The target was the molybdopterin synthase sulfur carrier subunit from Secundilactobacillus.

Target sequence: MGGMTMQLKVKLFAMLREQLGETVTLNLGDKATAEAVKPALIERFPAAKPILETARLAINQDFVSDEAMTLAPGDEVALIPPVSGG

Starting antibody Fv, numbered sequentially along each chain: VH: QVQLVQSGAEVKKPGASVKVSCKASGYNFRDNFLNWVRQAPGQGLEWMGWILPDFGVTNYAQKVQGRVTMTADTSTSTAYMDLRSLRSDDTAVYYCARHYYDDSSGYYTYLDVWGQGTTVTVSS VL: DIVMTQTPLSLSVTPGQPASISCKSSQSRVGYTGNDLLYWYLQKPGQPPQLLIYEASNRFSGVPDRFSGSGSGTDFTLKISRVEAEDVGIYYCMQLDKDSYTFGQGTKVEIK

Predicted complex (target, then binder):
Amino acid sequence: MGGMTMQLKVKLFAMLREQLGETVTLNLGDKATAEAVKPALIERFPAAKPILETARLAINQDFVSDEAMTLAPGDEVALIPPVSGG
Amino acid sequence: QVQLVQSGAEVKKPGASVKVSCKASGYNFRDNFLNWVRQAPGQGLEWMGWILPDFGVTNYAQKVQGRVTMTADTSTSTAYMDLRSLRSDDTAVYYCARHYYDDSSGYYTYLDVWGQGTTVTVSS
Amino acid sequence: DIVMTQTPLSLSVTPGQPASISCKSSQSRVGYTGNDLLYWYLQKPGQPPQLLIYEASNRFSGVPDRFSGSGSGTDFTLKISRVEAEDVGIYYCMQLDKDSYTFGQGTKVEIK
């Protein structure tokens, strides 16, 4: 019945930082994977969808290559827009 | 005033490593990409990669992928570029340069401030 | 793969005369402002490069108004309306391609 949740702090940079602030806290399921991060941010901030869709997710100092990667509470997570914007 | 000050010249033998430092001042070092660009004698400019200091994420040019490590120490506002397995064609002047987002007039983006350069000579 | 081609590679100019440098890119790139992500740098002898023009046509702070950039898409031009002795050096165009930078070969400008 009651689901387990995990709080995840996502660091934001460049235009995302300007629009959404330095960090955003997400509440995700306890077995969430890297692929859940951008949809959760888009649901919360639909006006930022174009920038969020172009941004790259980085976890623990690496860009994500495996979107099925399970997130842990201690993971450092960032969304980094392209240097060029597209 | 924004400054990037680099470490001094290096002379290395083939197969060695070199670590060049770039100390930043006068701006938010943590939140701006820092780039490394090199220039072989008599040649043009060649981009090597960047680091985002606060998070530590990097992006390297294909030509140096596997031989370069870029790091940053946000407590000293200093970036480092470590190039391994040196070859004679790595002889160059190495520059650090700040990438800036100018949000005051519509999010213009440019590579504006450069360090003075560090000469690395690789010879037997 | 972006290829940046500058012409000419060398240019000798009589002081006070105009100069024009062409930069052609194999692909077009557009940034947040809708402008082409094309940049011009001057490297004076013994110095690091310095930014002249950003996003195709915008003069960087402190750059004299004798420098102007134009063009769009894949064809870009840097013009110097009256070349002065202090303008000697190597001019580079550069394009920002998503997360990486590509420089042209450079154009050496000399006074004759």

All the structures and outcomes here were predicted by computer, and none was measured in an experiment.

The first mutant, VL D99R in CDR-L3, was predicted to bind more weakly than the starting design. The aspartate had formed a salt bridge with target R56 and a hydrogen bond to the backbone of target V83. With arginine, no reliable binding pose emerged. Putting a positive charge opposite R56 probably turned an attraction into a repulsion.

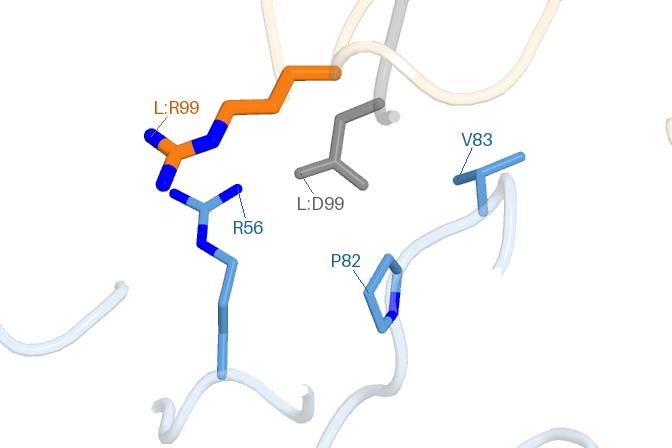
VL D99R laid onto the earlier design's pose near target R56, P82 and V83, with the old side chain in gray, the new one in orange and target residues in blue. Only one of the repeated predictions is pictured each time, with dashes for its possible hydrogen bonds; the text goes by what most predictions agree on, which may be fewer bonds.

For VL L37T in CDR-L1, the computed verdict was stabilizing for binding. Leucine had rested against S84 in the target's C-terminal tail, which the smaller threonine only grazed. VL Y32 now leaned on S84, although VH Y101 lost a hydrogen bond to the target's V83 backbone. Less bulk may have let the tail settle more comfortably. This became the best design so far.

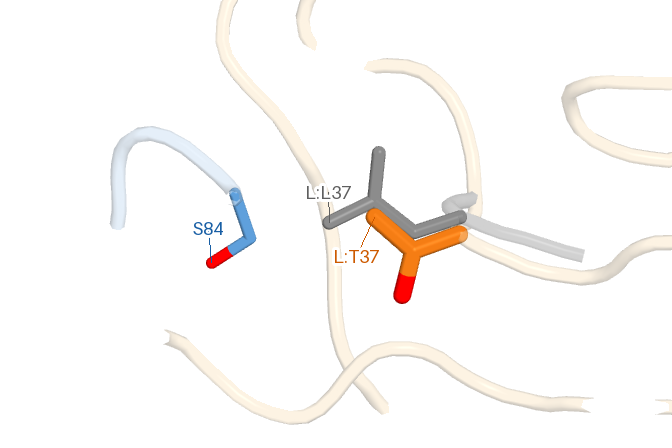
VL L37T beside target S84.

Adding VH Y107W in CDR-H3 raised the predicted affinity. Both rings lay against target M15, but tryptophan offered that flexible, greasy side chain a broader surface. The surrounding loop also gained hydrogen bonds, from VH Y101 to target E18 and the A14 backbone, and between the backbones of VH G106 and target M15. VH D103 no longer sat near the like charge of E18. A better-seated loop was the likely benefit, and the swap was kept.

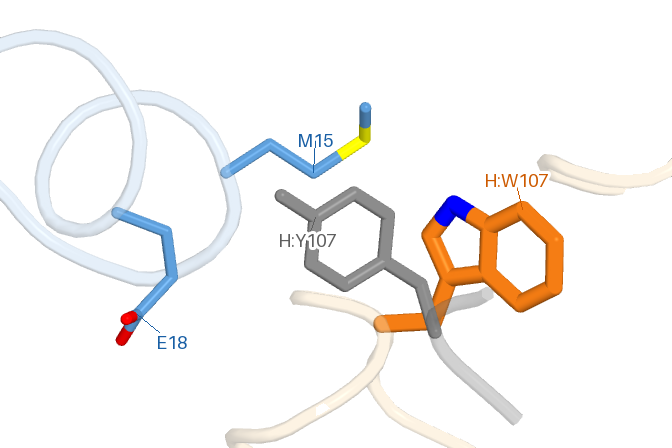
VH Y107W with target M15 and E18.

What VH F55N did, basically, was cut modelled binding sharply. This CDR-H2 phenylalanine had nestled among target F13, A58, Q61, E76, V77 and A78, mostly on the target's strands. The asparagine mutant could not be placed with confidence. A small polar amide was presumably a poor substitute for a ring covering so much nonpolar surface.

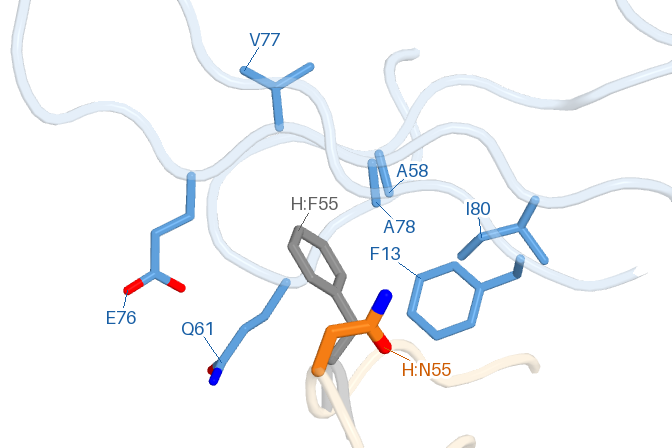
VH F55N laid onto the earlier design's pose, with target F13, A58, Q61, E76, V77, A78 and I80.

Next door, VH G56T was compared with the best design so far, and its predicted binding was judged worse. Glycine had only brushed target Q61, while threonine pressed against it. However, VH V57 lost touch with target D62, and the backbone bond between VH G106 and target M15 disappeared. Despite some new contacts elsewhere, a branched residue may have strained a turn that relied on glycine's flexibility.

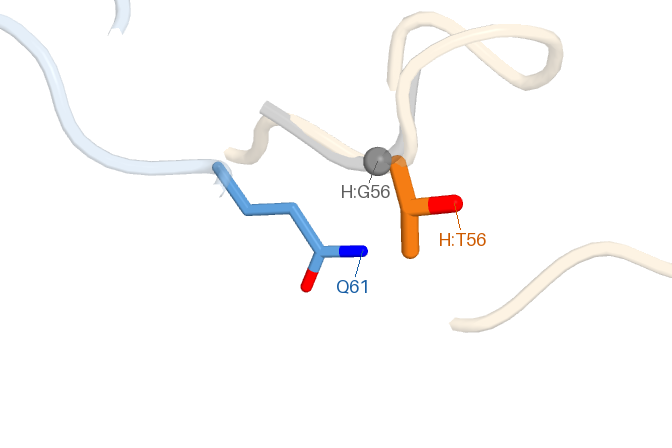
VH G56T beside target Q61.

The VL K98E mutant, in CDR-L3, came out as the stronger binder in the prediction. Position 98 held target V83 and S84 through its backbone, and those hydrogen bonds survived. Lysine's contact with target G86 went, as did that of VL Y32 with target M15, while VH W107 reached target I51. No new salt bridge appeared, but a negative charge may have suited a loop lying near target R56. The swap was carried forward.

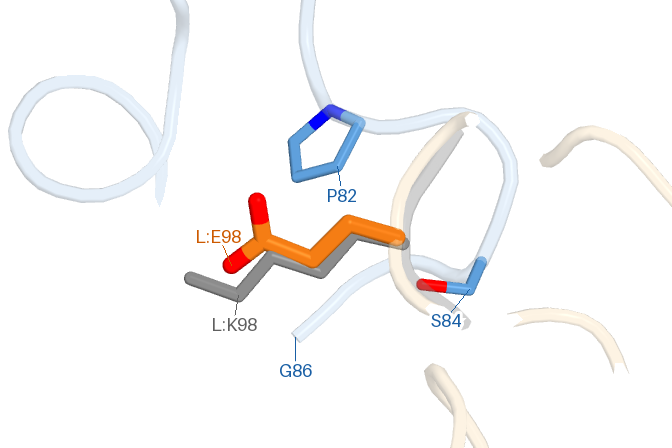
VL K98E with target P82, S84 and G86.

For VH F55R, the modelled verdict was strongly destabilizing. Phenylalanine's fit among target F13, A58, A78 and their neighbors gave way to a complex with no dependable pose. Arginine had plenty of bulk, but it brought a charge to a largely nonpolar patch. As with asparagine, the missing hydrophobic ring was the likely problem.

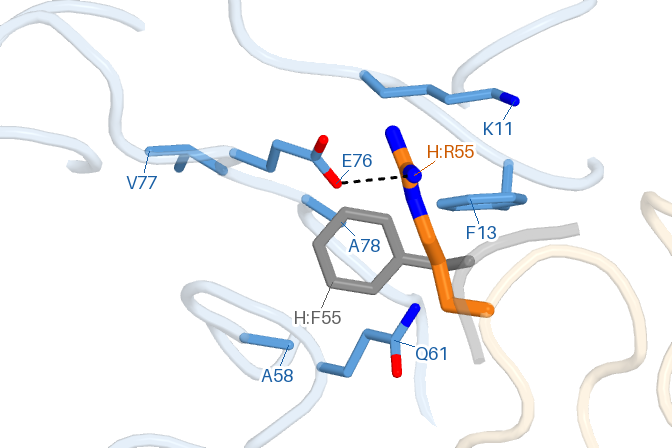
VH F55R with target K11, F13, A58, Q61, E76, V77 and A78.

With VH Y101W in CDR-H3, the expected affinity fell. Tyrosine had touched target A14 and made hydrogen bonds to its backbone and to target E18. Tryptophan kept the A14 contact and reached target V83, but made neither bond. The VH G106 backbone bond to target M15 was lost too, and VH D103 again lay near E18. Extra ring surface apparently could not replace a well-placed hydroxyl.

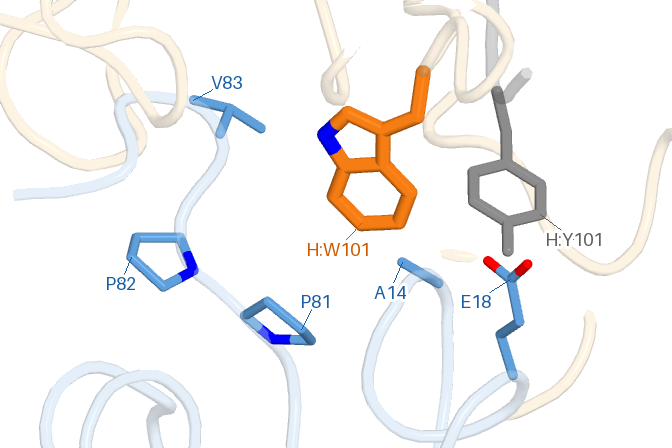
VH Y101W with target A14, E18, P81, P82 and V83.

The effect of VL L96F in CDR-L3 was to reduce predicted binding. Phenylalanine met the same target residues as leucine, V83 and S84, so its size bought no new partners. Meanwhile, VL Y32 lost a backbone hydrogen bond with S84, and VH W107 came away from target I51. The rigid ring may have nudged the tail out of place.

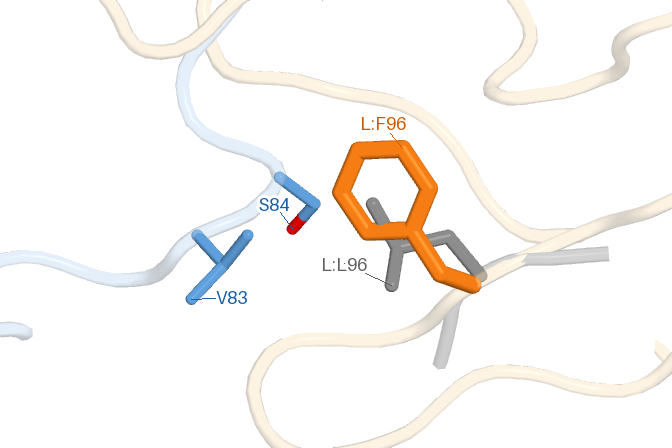
VL L96F against target V83 and S84.

Set against the best design so far, VH G106I in CDR-H3 was computed to bind far worse. Isoleucine traded glycine's backbone hydrogen bond with target M15 for a side-chain contact with the same residue. The VH Y101 bond to target E18, the salt bridge from VH D54 to target R17 and the contact of VH Y108 with target A14 all went. A side chain here probably kept the loop from lying close to the target's helix.

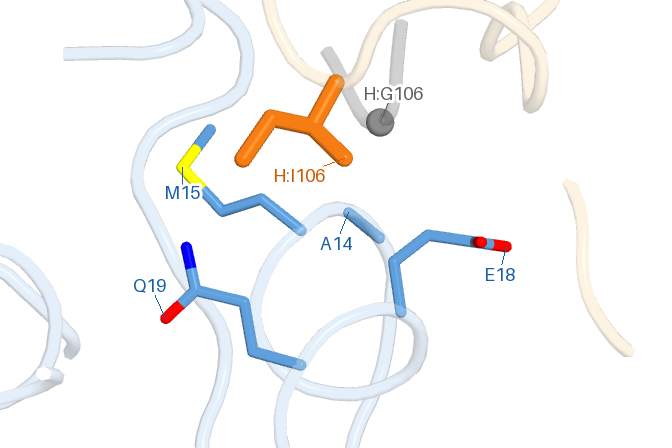
VH G106I with target A14, M15, E18 and Q19.

The VL T37R mutant was the weaker binder in the model. Where threonine had hardly reached target S84, arginine both lay against it and hydrogen-bonded to it. That came with the loss of the backbone bond between VL Y32 and S84. Together with the earlier leucine, this suggested that position 37 did best when it left the tail some room.

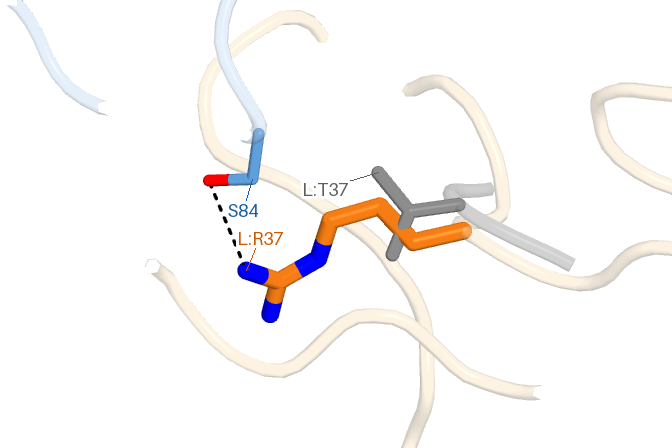
VL T37R beside target S84.

For VH F55H, the prediction was a large loss of binding. Histidine still touched target F13, Q61 and A78, and a backbone hydrogen bond to Q61 appeared, but phenylalanine's contacts with target A58, E76 and V77 were gone. Even a flat aromatic ring seemed inadequate when it was smaller and more polar, which fitted the results with asparagine and arginine.

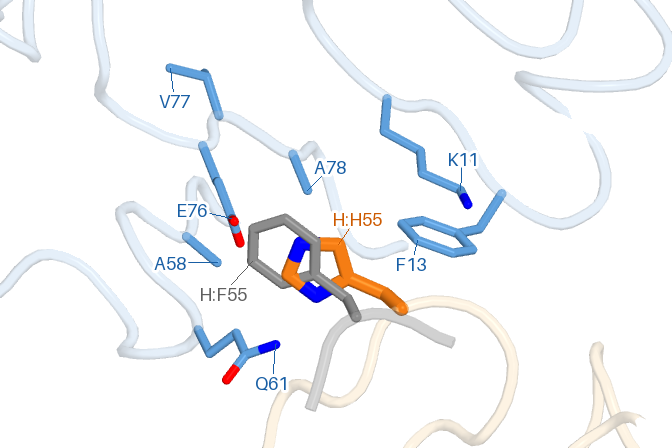
VH F55H with target K11, F13, A58, Q61, E76, V77 and A78.

With VH H99L in CDR-H3, the predicted affinity held roughly steady. Leucine sat against target V83 just as histidine had, and VL D99 picked up a contact with the same valine. Either side chain seemed able to cover this spot. With no clear gain, the histidine stayed.

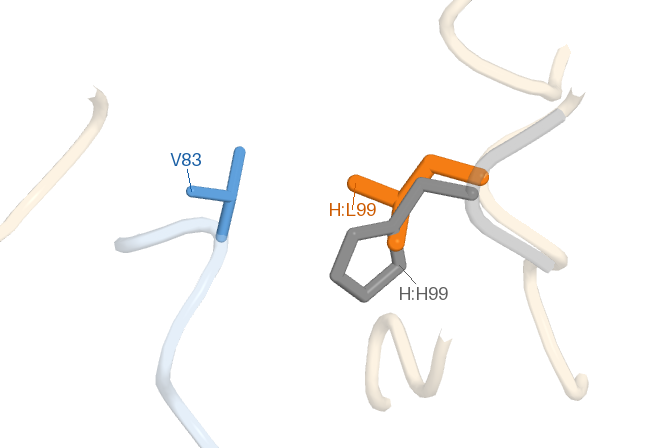
VH H99L against target V83.

What VH G106L did was lower the computed binding. Leucine touched target M15 and E18, but glycine's backbone bond to M15 vanished, along with the VH Y101 bond to E18. The penalty was smaller than with isoleucine, perhaps because leucine branches farther from the backbone. Both swaps suggested that added packing was a poor trade for these hydrogen bonds.

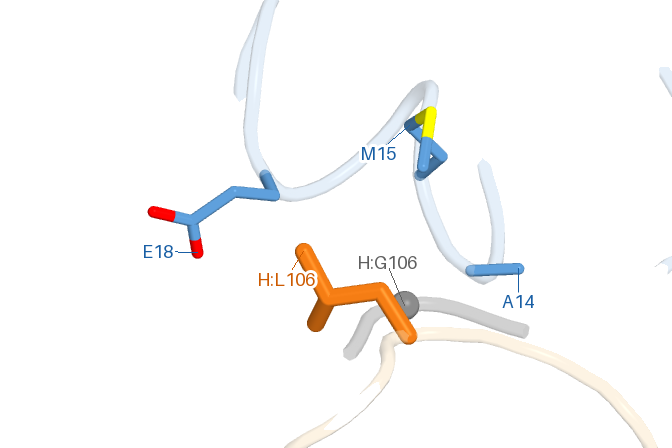
VH G106L with target A14, M15 and E18.

VH F33Y, in CDR-H1, was judged far worse for predicted binding. Both rings rested on target V83, and the only contact lost was between VH W107 and target I51, too little to explain the size of the drop. One possibility was that the added hydroxyl ended up buried without a hydrogen-bonding partner.

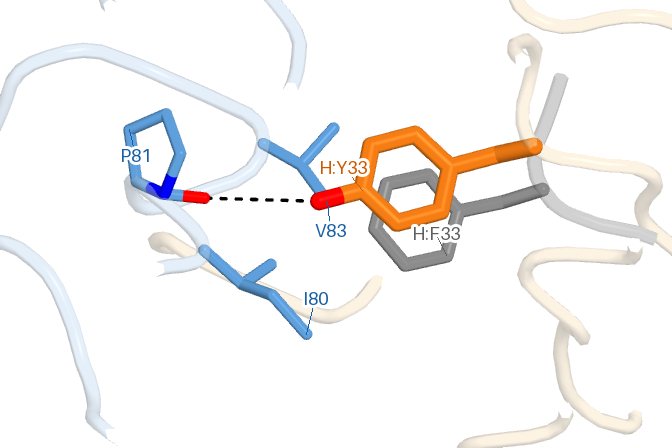
VH F33Y with target I80, P81 and V83.

The VH L52I mutant, in CDR-H2, was also modelled as a much weaker binder than the best design so far. Isoleucine met target F13 and I80 as leucine had, and nothing changed elsewhere, so the contacts left the result unexplained. The two residues have the same size, and moving the branch closer to the backbone may have spoiled a snug fit.

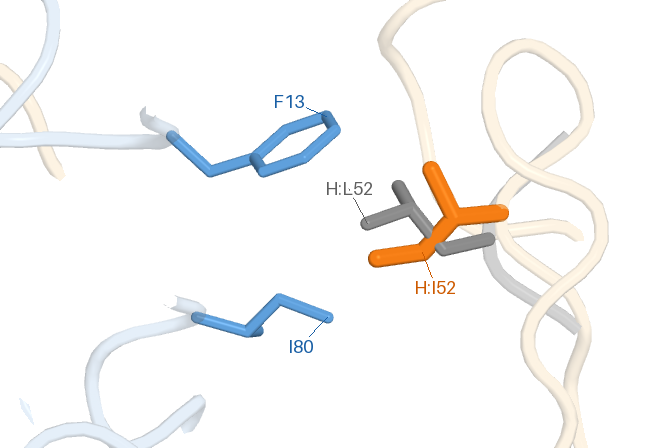
VH L52I against target F13 and I80.

For VL D99E, the computed verdict was stabilizing, and the swap was kept. The longer glutamate gave up aspartate's salt bridge with target R56 and made no lasting target contact of its own. Instead, VL E98 gained packing and a backbone-directed hydrogen bond at target V83, and VL T37 settled against target S84. The benefit therefore seemed indirect. Given the earlier arginine result, avoiding positive charge here may have mattered more than the salt bridge itself.

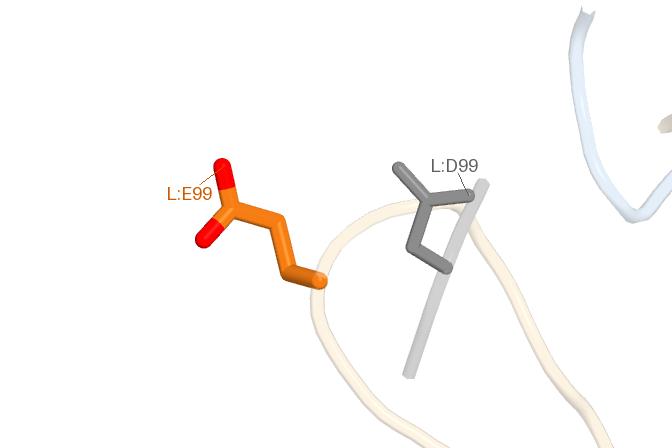
VL D99E, with the old binder laid onto the new pose and no target residue close enough to be drawn.

That mutant was the best design overall, carrying VH Y107W and VL L37T/K98E/D99E. It was predicted to bind far better than the starting design, with a confidently modelled interface.

Final sequences: VH: QVQLVQSGAEVKKPGASVKVSCKASGYNFRDNFLNWVRQAPGQGLEWMGWILPDFGVTNYAQKVQGRVTMTADTSTSTAYMDLRSLRSDDTAVYYCARHYYDDSSGWYTYLDVWGQGTTVTVSS VL: DIVMTQTPLSLSVTPGQPASISCKSSQSRVGYTGNDTLYWYLQKPGQPPQLLIYEASNRFSGVPDRFSGSGSGTDFTLKISRVEAEDVGIYYCMQLDEESYTFGQGTKVEIK

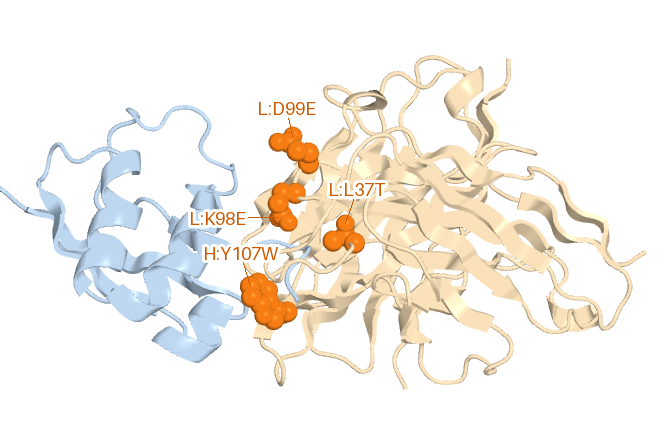
The whole final complex, with the target in pale blue, the binder in pale orange and the side chains that differ from the start as orange spheres.

Taken together, the predictions favored a binder that held three parts of this target. On the strands around target F13, A58, A78 and I80, they favored phenylalanine at VH 55 and leucine at VH 52, with a flexible glycine at VH 56. At the edge of that patch, VH D31 and D54 supplied negative charges for target R17 and K11. Around target A14, M15 and E18, the preferred set was tryptophan at VH 107 for packing, tyrosine at VH 101 for hydrogen bonding and glycine at VH 106 for a close backbone approach.

At the target's tail, around V83 and S84, the predictions favored phenylalanine at VH 33, leucine at VL 96, a small threonine at VL 37 and glutamates at VL 98 and 99, while VH 99 accepted histidine or leucine. The things to avoid were polar or charged replacements for VH F55, a hydroxyl on VH F33, altered branching at VH L52, bulky residues in place of the two glycines, crowding at the tail and positive charge near target R56. New contacts tended not to help predicted binding when they came at the cost of existing backbone hydrogen bonds.